# Reading a minibinder's interface with a GntR-family regulator

The surface this binder covers lies on helices from two separate stretches of its target, a GntR-family transcriptional regulator from Pseudomonadota. One stretch, near the N-terminus, is largely polar, while the other presents hydrophobic side chains bordered by charged ones.

The target sequence is: MTQEKKSNQSRSEVAYQKLLQAIRHGELTPGTRVREIEVAEMLGISRTPVRDAIRRLESDGLLIHLPRQGAVIKQLDQKEVIELYEVREVLEGTAARYAARHASEIELAELEDFNDIMLSNANDPIKVAEANRLFHQALYRAGNNRYLIDALNSLSNALTLLGGTTLQEGERTQTAYQEHQAIIDAIRQRDGDKAEQAARHHIQQAHRIRMRMQRASQVEVNG

The starting design, an 84-residue minibinder, is: QRKRVFLSRSVLKVAHDFYFGNDDIDFNKVLDEFPGEDEIDIDDFLKDLDGPGMADFFLELLERYFARHPGTEAAKEFREAVSQ

A model of the two together, with the target as the first chain:
Amino acid sequence: MTQEKKSNQSRSEVAYQKLLQAIRHGELTPGTRVREIEVAEMLGISRTPVRDAIRRLESDGLLIHLPRQGAVIKQLDQKEVIELYEVREVLEGTAARYAARHASEIELAELEDFNDIMLSNANDPIKVAEANRLFHQALYRAGNNRYLIDALNSLSNALTLLGGTTLQEGERTQTAYQEHQAIIDAIRQRDGDKAEQAARHHIQQAHRIRMRMQRASQVEVNG
Amino acid sequence: QRKRVFLSRSVLKVAHDFYFGNDDIDFNKVLDEFPGEDEIDIDDFLKDLDGPGMADFFLELLERYFARHPGTEAAKEFREAVSQ
């Protein structure tokens, strides 16, 4: 591979990650256009690696191509959010059940580490959200099923479009920590049914809090 | 402000695996920006991959990881890097 081709691949990865983090942190909101020229200028790179990064984000379901507008950050409506949590509950429950069967001691230790770091950083919403993301990614990998991992990753990409985390609620970091610990404990016990139920319960709580946050936002706008 | 921490390539591999989930191709791409360096400032390593302020987060993750794996050469290198 030539140095120029190798450098473009590195710059494409940087562009992808910077755009992904901007979406995750709410710097780029749903409905915002993502223009190659503006991104290339912002990052100080050519348009080719930016175009490749945008194609990856479209493949991930984070951007959509609209006629005359180009790449736009996808916007989920309320019904799509409900449907997303409903399927997420089933798939994350299945991942936990498989993890009870397949997780190594190293994978269990990773889950514990991400959960502990989430709690120790409870006063920093960005670090809490990142630790939570890493926990769920580790859970999916511990399920050891490539097609399930792929399905869950496409759902977690859609969840990135929601923006702000539910973990900002006062006690929610502590209750999420306990819900994660219940999943870990069931996996350590190799109890697949218990692991599935713990993961489903955790997703049900996250959904309830998301709906509460959405209703609170509507009240502030109307009031 | 946190003291700057310079980490070996083997320690940075662990940090990269947390960020990318064990994609070795991505690690090699990132290292292309640091040719010939034996140790790399974690803040510089992360500035192209993540937002500001995440170095402390990954140092905490590395501390916990190496507490569980204390006998490796990477663990020794990490302890030396953070003890200064």

Every structure and outcome here comes from computational prediction, and none has been measured. Each round mutates the binder and compares the result with the running best, which at first is the starting design.

## Helix 4 and the contacts around it

What happens with Glu60Asp and Arg68Glu, both in the binder's helix 4? Glu60 rests against target Ile117 and hydrogen-bonds to Ser120, while Arg68 touches target Ala109 and forms a salt bridge with Asp113.

Predicted affinity is much lower, and the binder cannot be placed reliably. Glu68 would plausibly repel target Asp113, and the shorter Asp60 may not reach its hydrogen-bond partner.

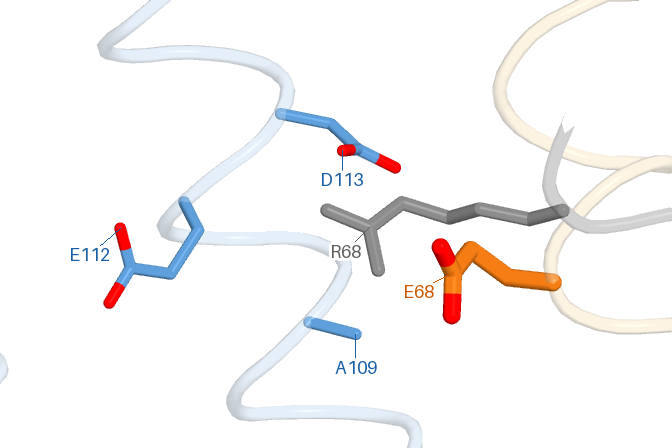
Arg68Glu near target Ala109, Glu112 and Asp113, with the old side chain gray, the new one orange and target residues blue. Only one of the repeated predictions is pictured each time, with dashes for its possible hydrogen bonds; the description keeps to bonds found in a majority of the models.

How does the design respond to Lys29Arg and Glu60Arg? Lys29, in helix 2, lies against target Gln9 and Ser10, with a backbone hydrogen bond to the latter. Glu60 meets target Ile117 and Ser120.

The pair lowers predicted affinity and leaves the binding geometry uncertain. Reversing the charge at position 60 is the more drastic change and so the likelier cause, though neither mutation is tested alone.

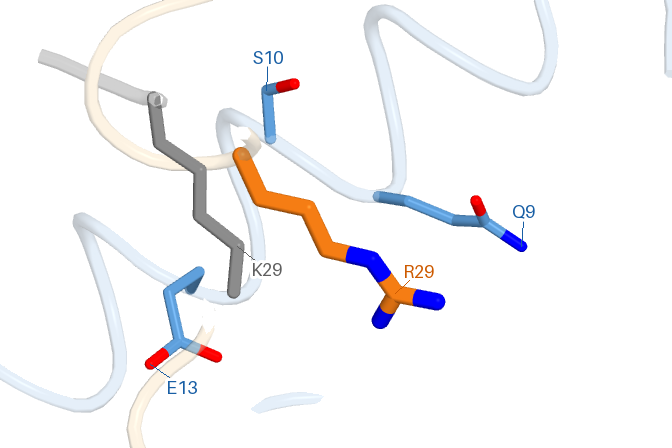
Lys29Arg beside target Gln9, Ser10 and Glu13.

What follows from Asp50Glu with Phe57Ala? Asp50, in a loop, sits near the like-charged target Glu130. Phe57, in helix 4, nestles among target Ile117, Lys127, Glu130, Ala131 and Leu134.

This variant has far lower predicted affinity, and no dependable pose emerges. Alanine probably leaves the ring's pocket empty, while the loop keeps its negative charge.

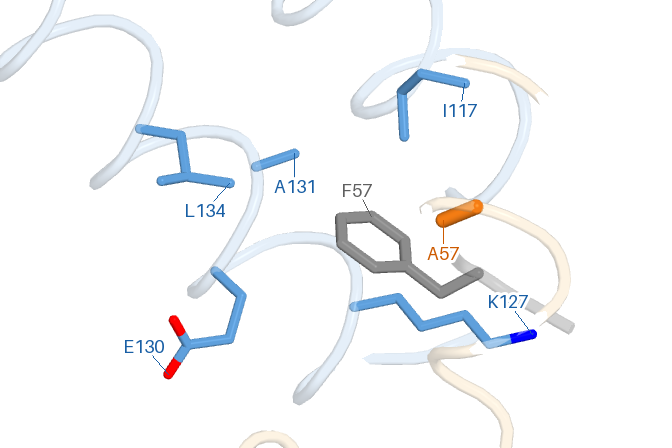
Phe57Ala among target Ile117, Lys127, Glu130, Ala131 and Leu134.

Where do Phe57Tyr and Leu61Val lead? Phe57 occupies that same pocket, and Leu61, a helical turn away, touches target Phe114 and Ile117.

They lead to much lower predicted affinity, with the binder's position unresolved. Tyrosine's hydroxyl may be hard to accommodate, and valine both reaches less far than leucine and suits a helix less well.

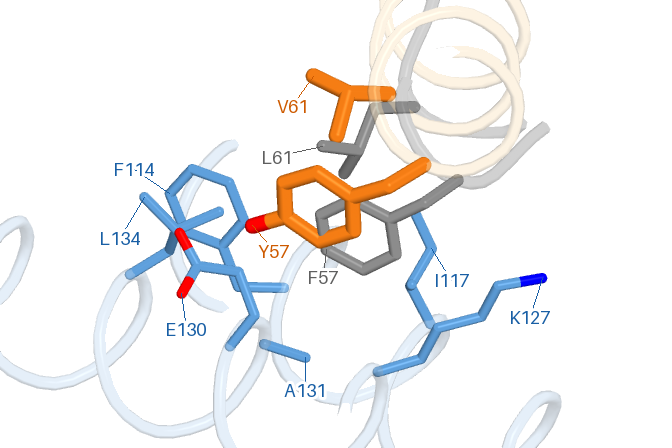
Phe57Tyr and Leu61Val, laid onto the earlier pose, near target Phe114, Ile117, Glu130 and Leu134.

## Helices 2 and 3 and their loops

What is the effect of Asp23Asn and Asp26Leu? Asp23, in a loop, has no consistent partner, and Asp26, in helix 2, only grazes target Glu13.

Predicted affinity is much higher, and this variant becomes the running best. Asn23 touches and hydrogen-bonds to target Glu13, while Leu26 lies against target Val14 and Gln17. Removing two negative charges near a glutamate and covering a valine with a nonpolar side chain probably both help, though their shares cannot be separated.

Elsewhere, binder Tyr19 now meets target Glu130, and binder Asp50 leaves that residue for target Gln21. Binder Lys29 loses its backbone hydrogen bond and comes near the like-charged target Arg11.

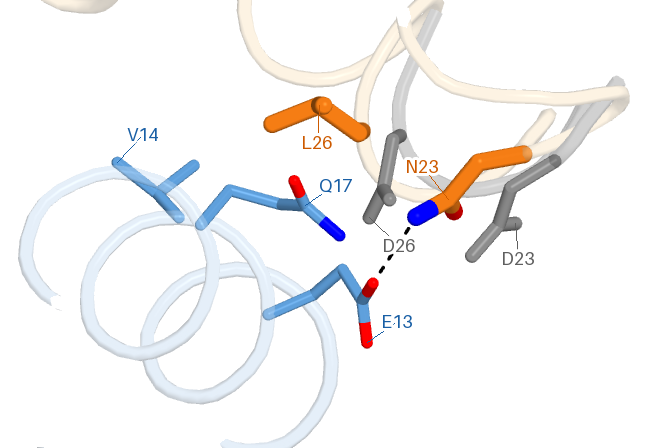
Asp26Leu and Asp23Asn, with the old binder laid onto the new pose, beside target Glu13, Val14 and Gln17.

How do Leu49Thr and Gly53Glu compare? Leu49, in helix 3, brushes target Lys18 and Gln21, and the loop residue Gly53 has a backbone hydrogen bond with target Lys127.

Predicted affinity is essentially unchanged, so neither is kept. Thr49 grazes target Lys18, Glu53 grazes target Lys127, and binder Tyr19 gains a hydrogen bond to target Glu130. Small gains and losses may cancel.

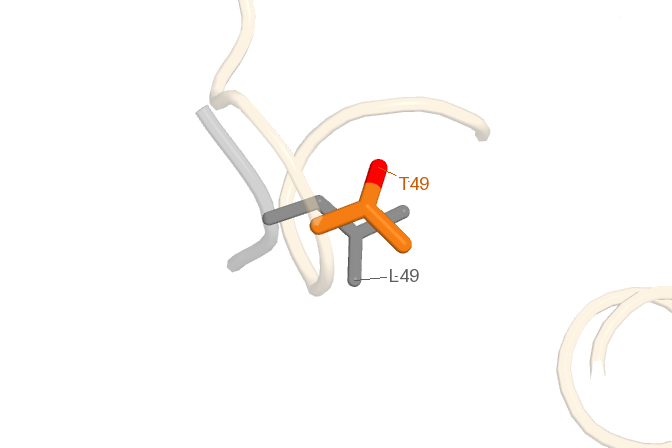
Leu49Thr, with no target residue near enough to be drawn.

## The face toward target Phe114 and Ile117

What do Phe18Ile and Phe57Val do? Phe18, in helix 1, contacts target Glu110 and Phe114, and Phe57 spans the pocket lined by target Ile117, Ala131 and Leu134.

They leave predicted affinity far lower. Ile18 still meets target Phe114, but Val57 reaches only target Lys127. The largely vacated pocket is the likeliest explanation.

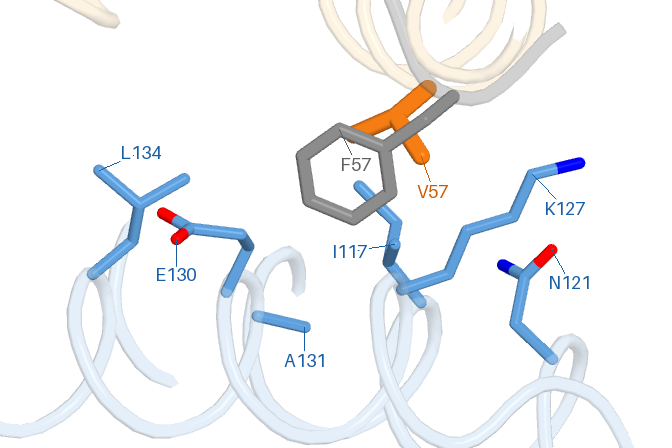
Phe57Val with target residues including Ile117, Lys127 and Leu134.

What about Phe57Ile together with Arg64Lys? Phe57 sits in its pocket, while Arg64, further along helix 4, leans on target Ile117 and forms salt bridges with target Asp113 and Asp116.

The result is much lower predicted affinity. Ile57 keeps only target Ile117 and Lys127, and Lys64 touches target Asp113 and Ile117 without either salt bridge. A branched side chain seems a poor substitute for a broad ring, although the lost bridges may contribute.

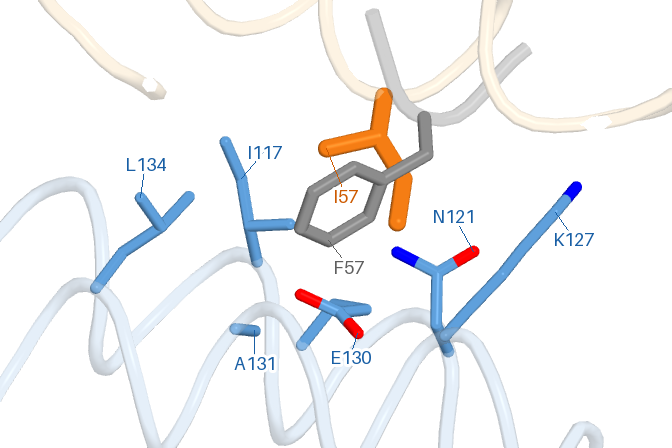
Phe57Ile with target residues including Ile117, Lys127 and Ala131.

How does the pair Leu26Val and Phe57Leu fare? Leu26 covers target Val14 and Gln17, and Phe57 has its usual pocket contacts.

Predicted affinity ends up far lower. Val26 retains target Gln17 but loses Val14, and Leu57 touches only target Ile117 and Glu130. Both sites remain hydrophobic, which suggests that reach and shape matter too.

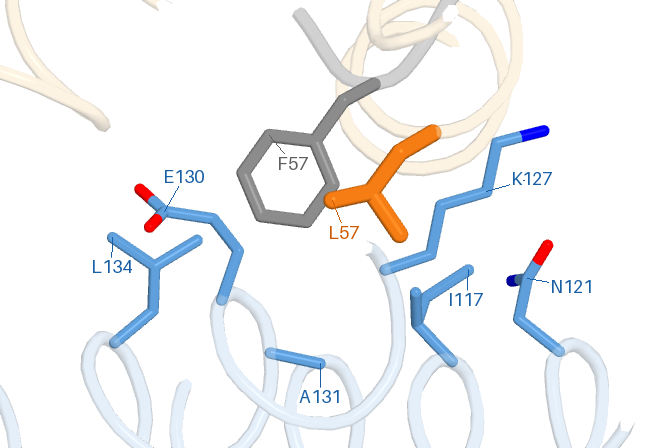
Phe57Leu with target residues including Ile117, Glu130 and Leu134.

What comes of Phe18Trp and Glu60Phe? Phe18 touches target Glu110 and Phe114. In the running best, Glu60 rests on target Ile117 and hydrogen-bonds to both Ser120 and Asn121.

Much lower predicted affinity follows. Trp18 stays on target Phe114 and hydrogen-bonds to Glu110, while Phe60 keeps only target Ile117. The loss of Glu60's hydrogen bonds may be responsible, or the added bulk may shift the binder, since its Tyr19, Asp50 and Gly53 also lose contacts.

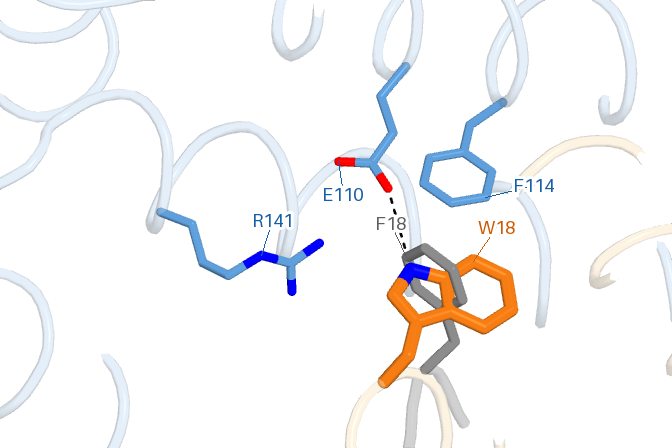
Phe18Trp beside target Glu110, Phe114 and Arg141.

## Helix 4 and the loop before it

What changes with Glu60Ser and Arg64His? Glu60 hydrogen-bonds to target Ser120 and Asn121, and Arg64 pairs with target Asp113 and Asp116.

Predicted affinity is lower. Ser60 scarcely reaches target Ile117, and His64 lies against target Asp113 and Ile117 with no salt bridge. Giving up polar contacts at both positions probably explains the decline.

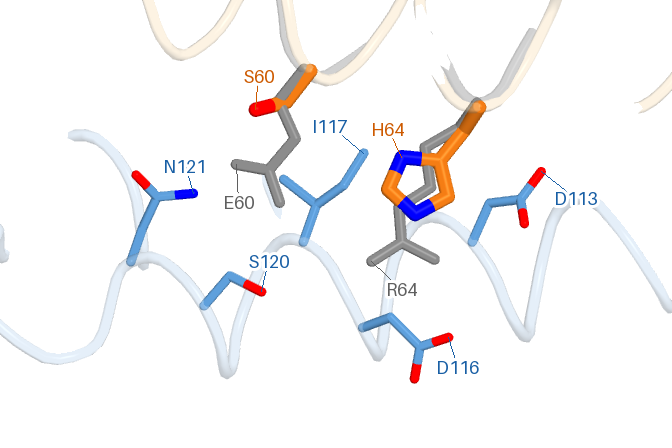
Arg64His and Glu60Ser near target Asp113, Asp116, Ile117, Ser120 and Asn121.

What if Arg64His comes with Gly51Leu? Arg64 has those same salt bridges, while Gly51, in the loop, makes no lasting contact.

This time predicted affinity is higher, and both mutations join the running best. His64 touches target Asp113 and Ile117 and now hydrogen-bonds to Asp113. Leu51 only brushes target Gln21 and His25, but binder Tyr19 gains contact with target Gln21 and Arg24, and binder Leu49 gains a backbone hydrogen bond with target Gln21.

Replacing a flexible glycine may settle the loop. Comparison with the previous round suggests that the accompanying mutation makes the difference, without showing whether His64 itself helps.

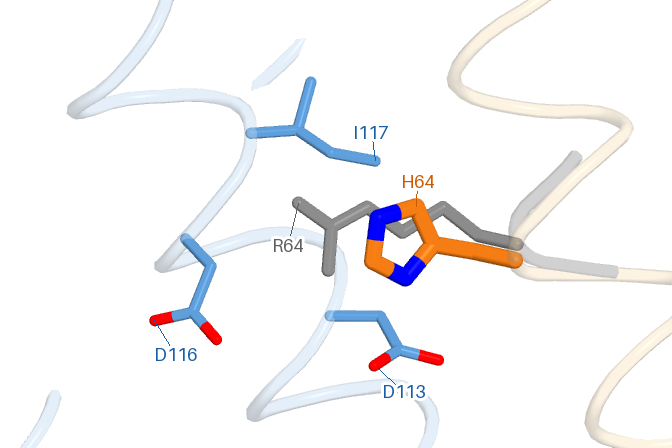
Arg64His beside target Asp113, Asp116 and Ile117.

How do Phe57Gln and Arg68Val affect the design? Phe57 now touches target Ile117, Asn121, Lys127, Glu130 and Ala131. Arg68 lies by target Ala109 and forms salt bridges with Glu110 and Asp113.

Predicted affinity is far lower, with no trustworthy placement of the binder. A polar amide is probably ill suited to the pocket, and valine cannot pair with the target's acids.

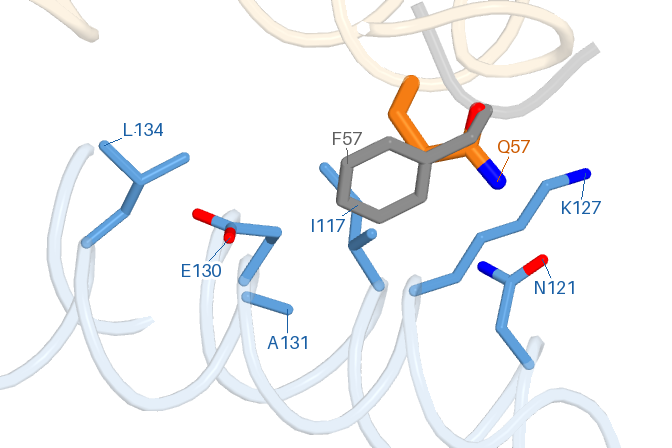
Phe57Gln with target residues including Ile117, Asn121 and Ala131.

## Helix 1 and the other contact helices

What results from Tyr19Arg and Leu26Ser? Tyr19, in helix 1, touches target Gln21, Arg24 and Glu130 and hydrogen-bonds to His25. Leu26 covers target Val14 and Gln17.

The variant's predicted affinity is much lower, and its pose is too uncertain to read. Serine presumably gives up the nonpolar contact, and Arg19 may be repelled by nearby target arginines.

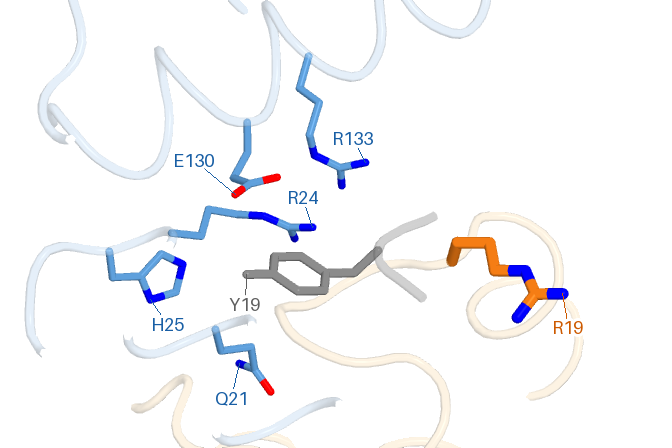
Tyr19Arg, laid onto the earlier pose, near target Gln21, Arg24, His25, Glu130 and Arg133.

Where do Phe18Leu and Asp48Ala leave the design? Phe18 now lies against target Phe114 and Leu134, and Asp48, in helix 3, makes glancing contact with target Lys18.

They give higher predicted affinity, and both are carried forward. Leu18 only grazes target Leu134, while Ala48 has a backbone hydrogen bond with target Lys18. Binder Tyr19 trades target Gln21, Arg24 and His25 for a hydrogen bond to target Glu130, and binder Gly53 regains its backbone bond with target Lys127.

The thinner contact at position 18 does not explain the gain. Smaller side chains may let the binder seat itself better.

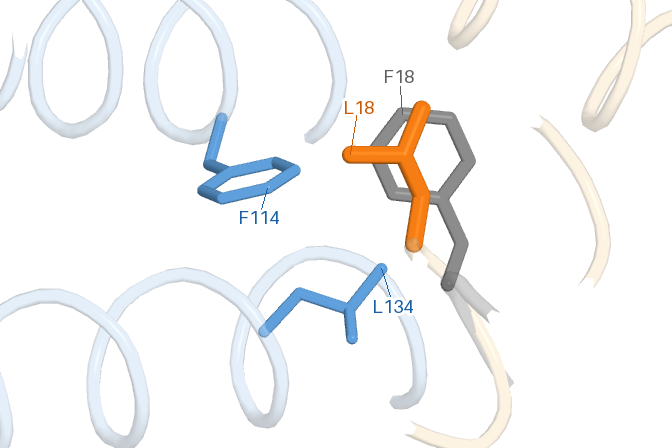
Phe18Leu beside target Phe114 and Leu134.

What do Tyr19Trp and Asp56Gln bring? Tyr19 touches and hydrogen-bonds to target Glu130, while Asp56, in helix 4, has no regular partner.

They bring much lower predicted affinity. Trp19 touches target His25 and Glu130, hydrogen-bonds to Gln21 and has a backbone bond with Arg133, while Gln56 stays unengaged. The larger ring may displace the binder, whose Ala48 and Gly53 lose their backbone bonds as its Phe57 loses target Leu134.

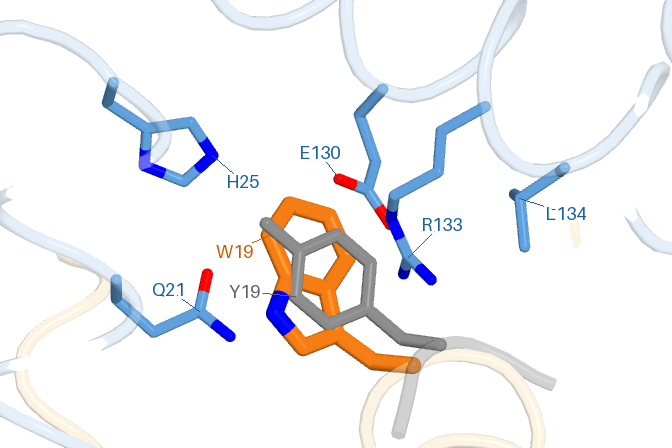
Tyr19Trp among target Gln21, His25, Glu130, Arg133 and Leu134.

How do Leu49Phe and Phe57Pro turn out? Leu49 has a backbone hydrogen bond with target Gln21, and Phe57 contacts target Ile117, Lys127, Glu130, Ala131 and Leu134.

Predicted affinity is far lower, and no clear binding arrangement appears. Proline probably both empties the pocket and distorts helix 4, obscuring any effect of Phe49.

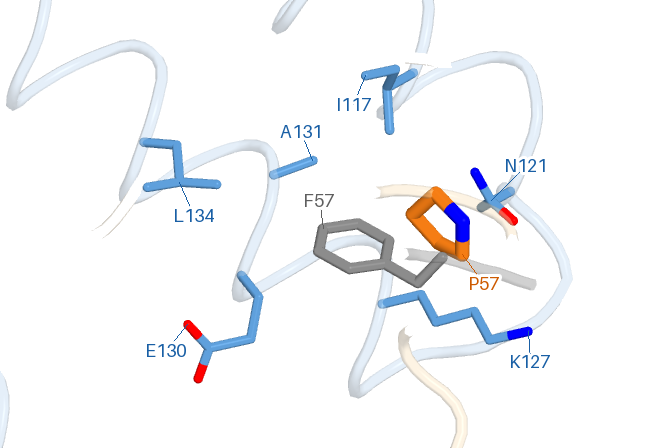
Phe57Pro with target residues including Ile117, Glu130 and Leu134.

## The whole interface

The best design overall carries Asp23Asn, Asp26Leu, Gly51Leu, Arg64His, Phe18Leu and Asp48Ala, and its predicted affinity is much higher than that of the start.

Its sequence is: QRKRVFLSRSVLKVAHDLYFGNNDILFNKVLDEFPGEDEIDIDDFLKALDLPGMADFFLELLEHYFARHPGTEAAKEFREAVSQ

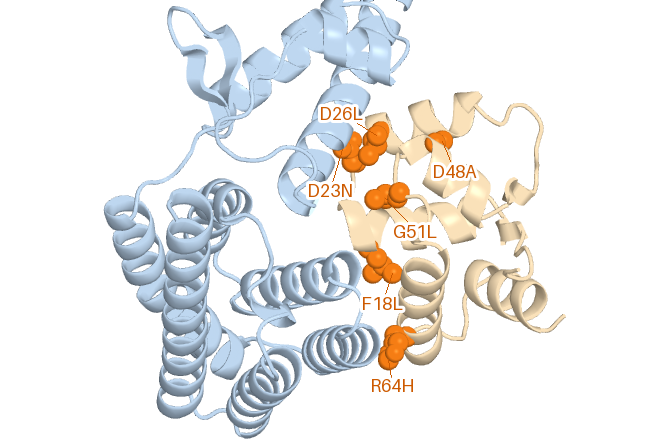
The final complex, with the target pale blue, the binder pale orange and side chains that differ from the start as orange spheres.

The predictions favor phenylalanine at binder position 57, filling the pocket among target Ile117, Lys127, Glu130, Ala131 and Leu134, with binder Leu61 covering target Phe114 alongside. Every variant replacing Phe57 has much lower predicted affinity, though each also carries a second mutation.

Around this core, they favor matched polar partners: binder Glu60 for target Ser120 and Asn121, binder His64 and Arg68 for target Asp113, and binder Tyr19 for target Glu130. At the target's N-terminal helix, they favor a neutral hydrogen-bonding side chain at binder position 23, facing target Glu13, and leucine at position 26, reaching target Val14. The preferred binder also has leucines at 18 and 51 and alanine at 48, whose separate contributions are unknown.

The paired mutations suggest avoiding acidic side chains opposite target Glu13 or Asp113, tryptophan at binder position 18 or 19, shorter side chains at 26, the loss of glutamate at 60, and anything smaller or more polar than phenylalanine at 57.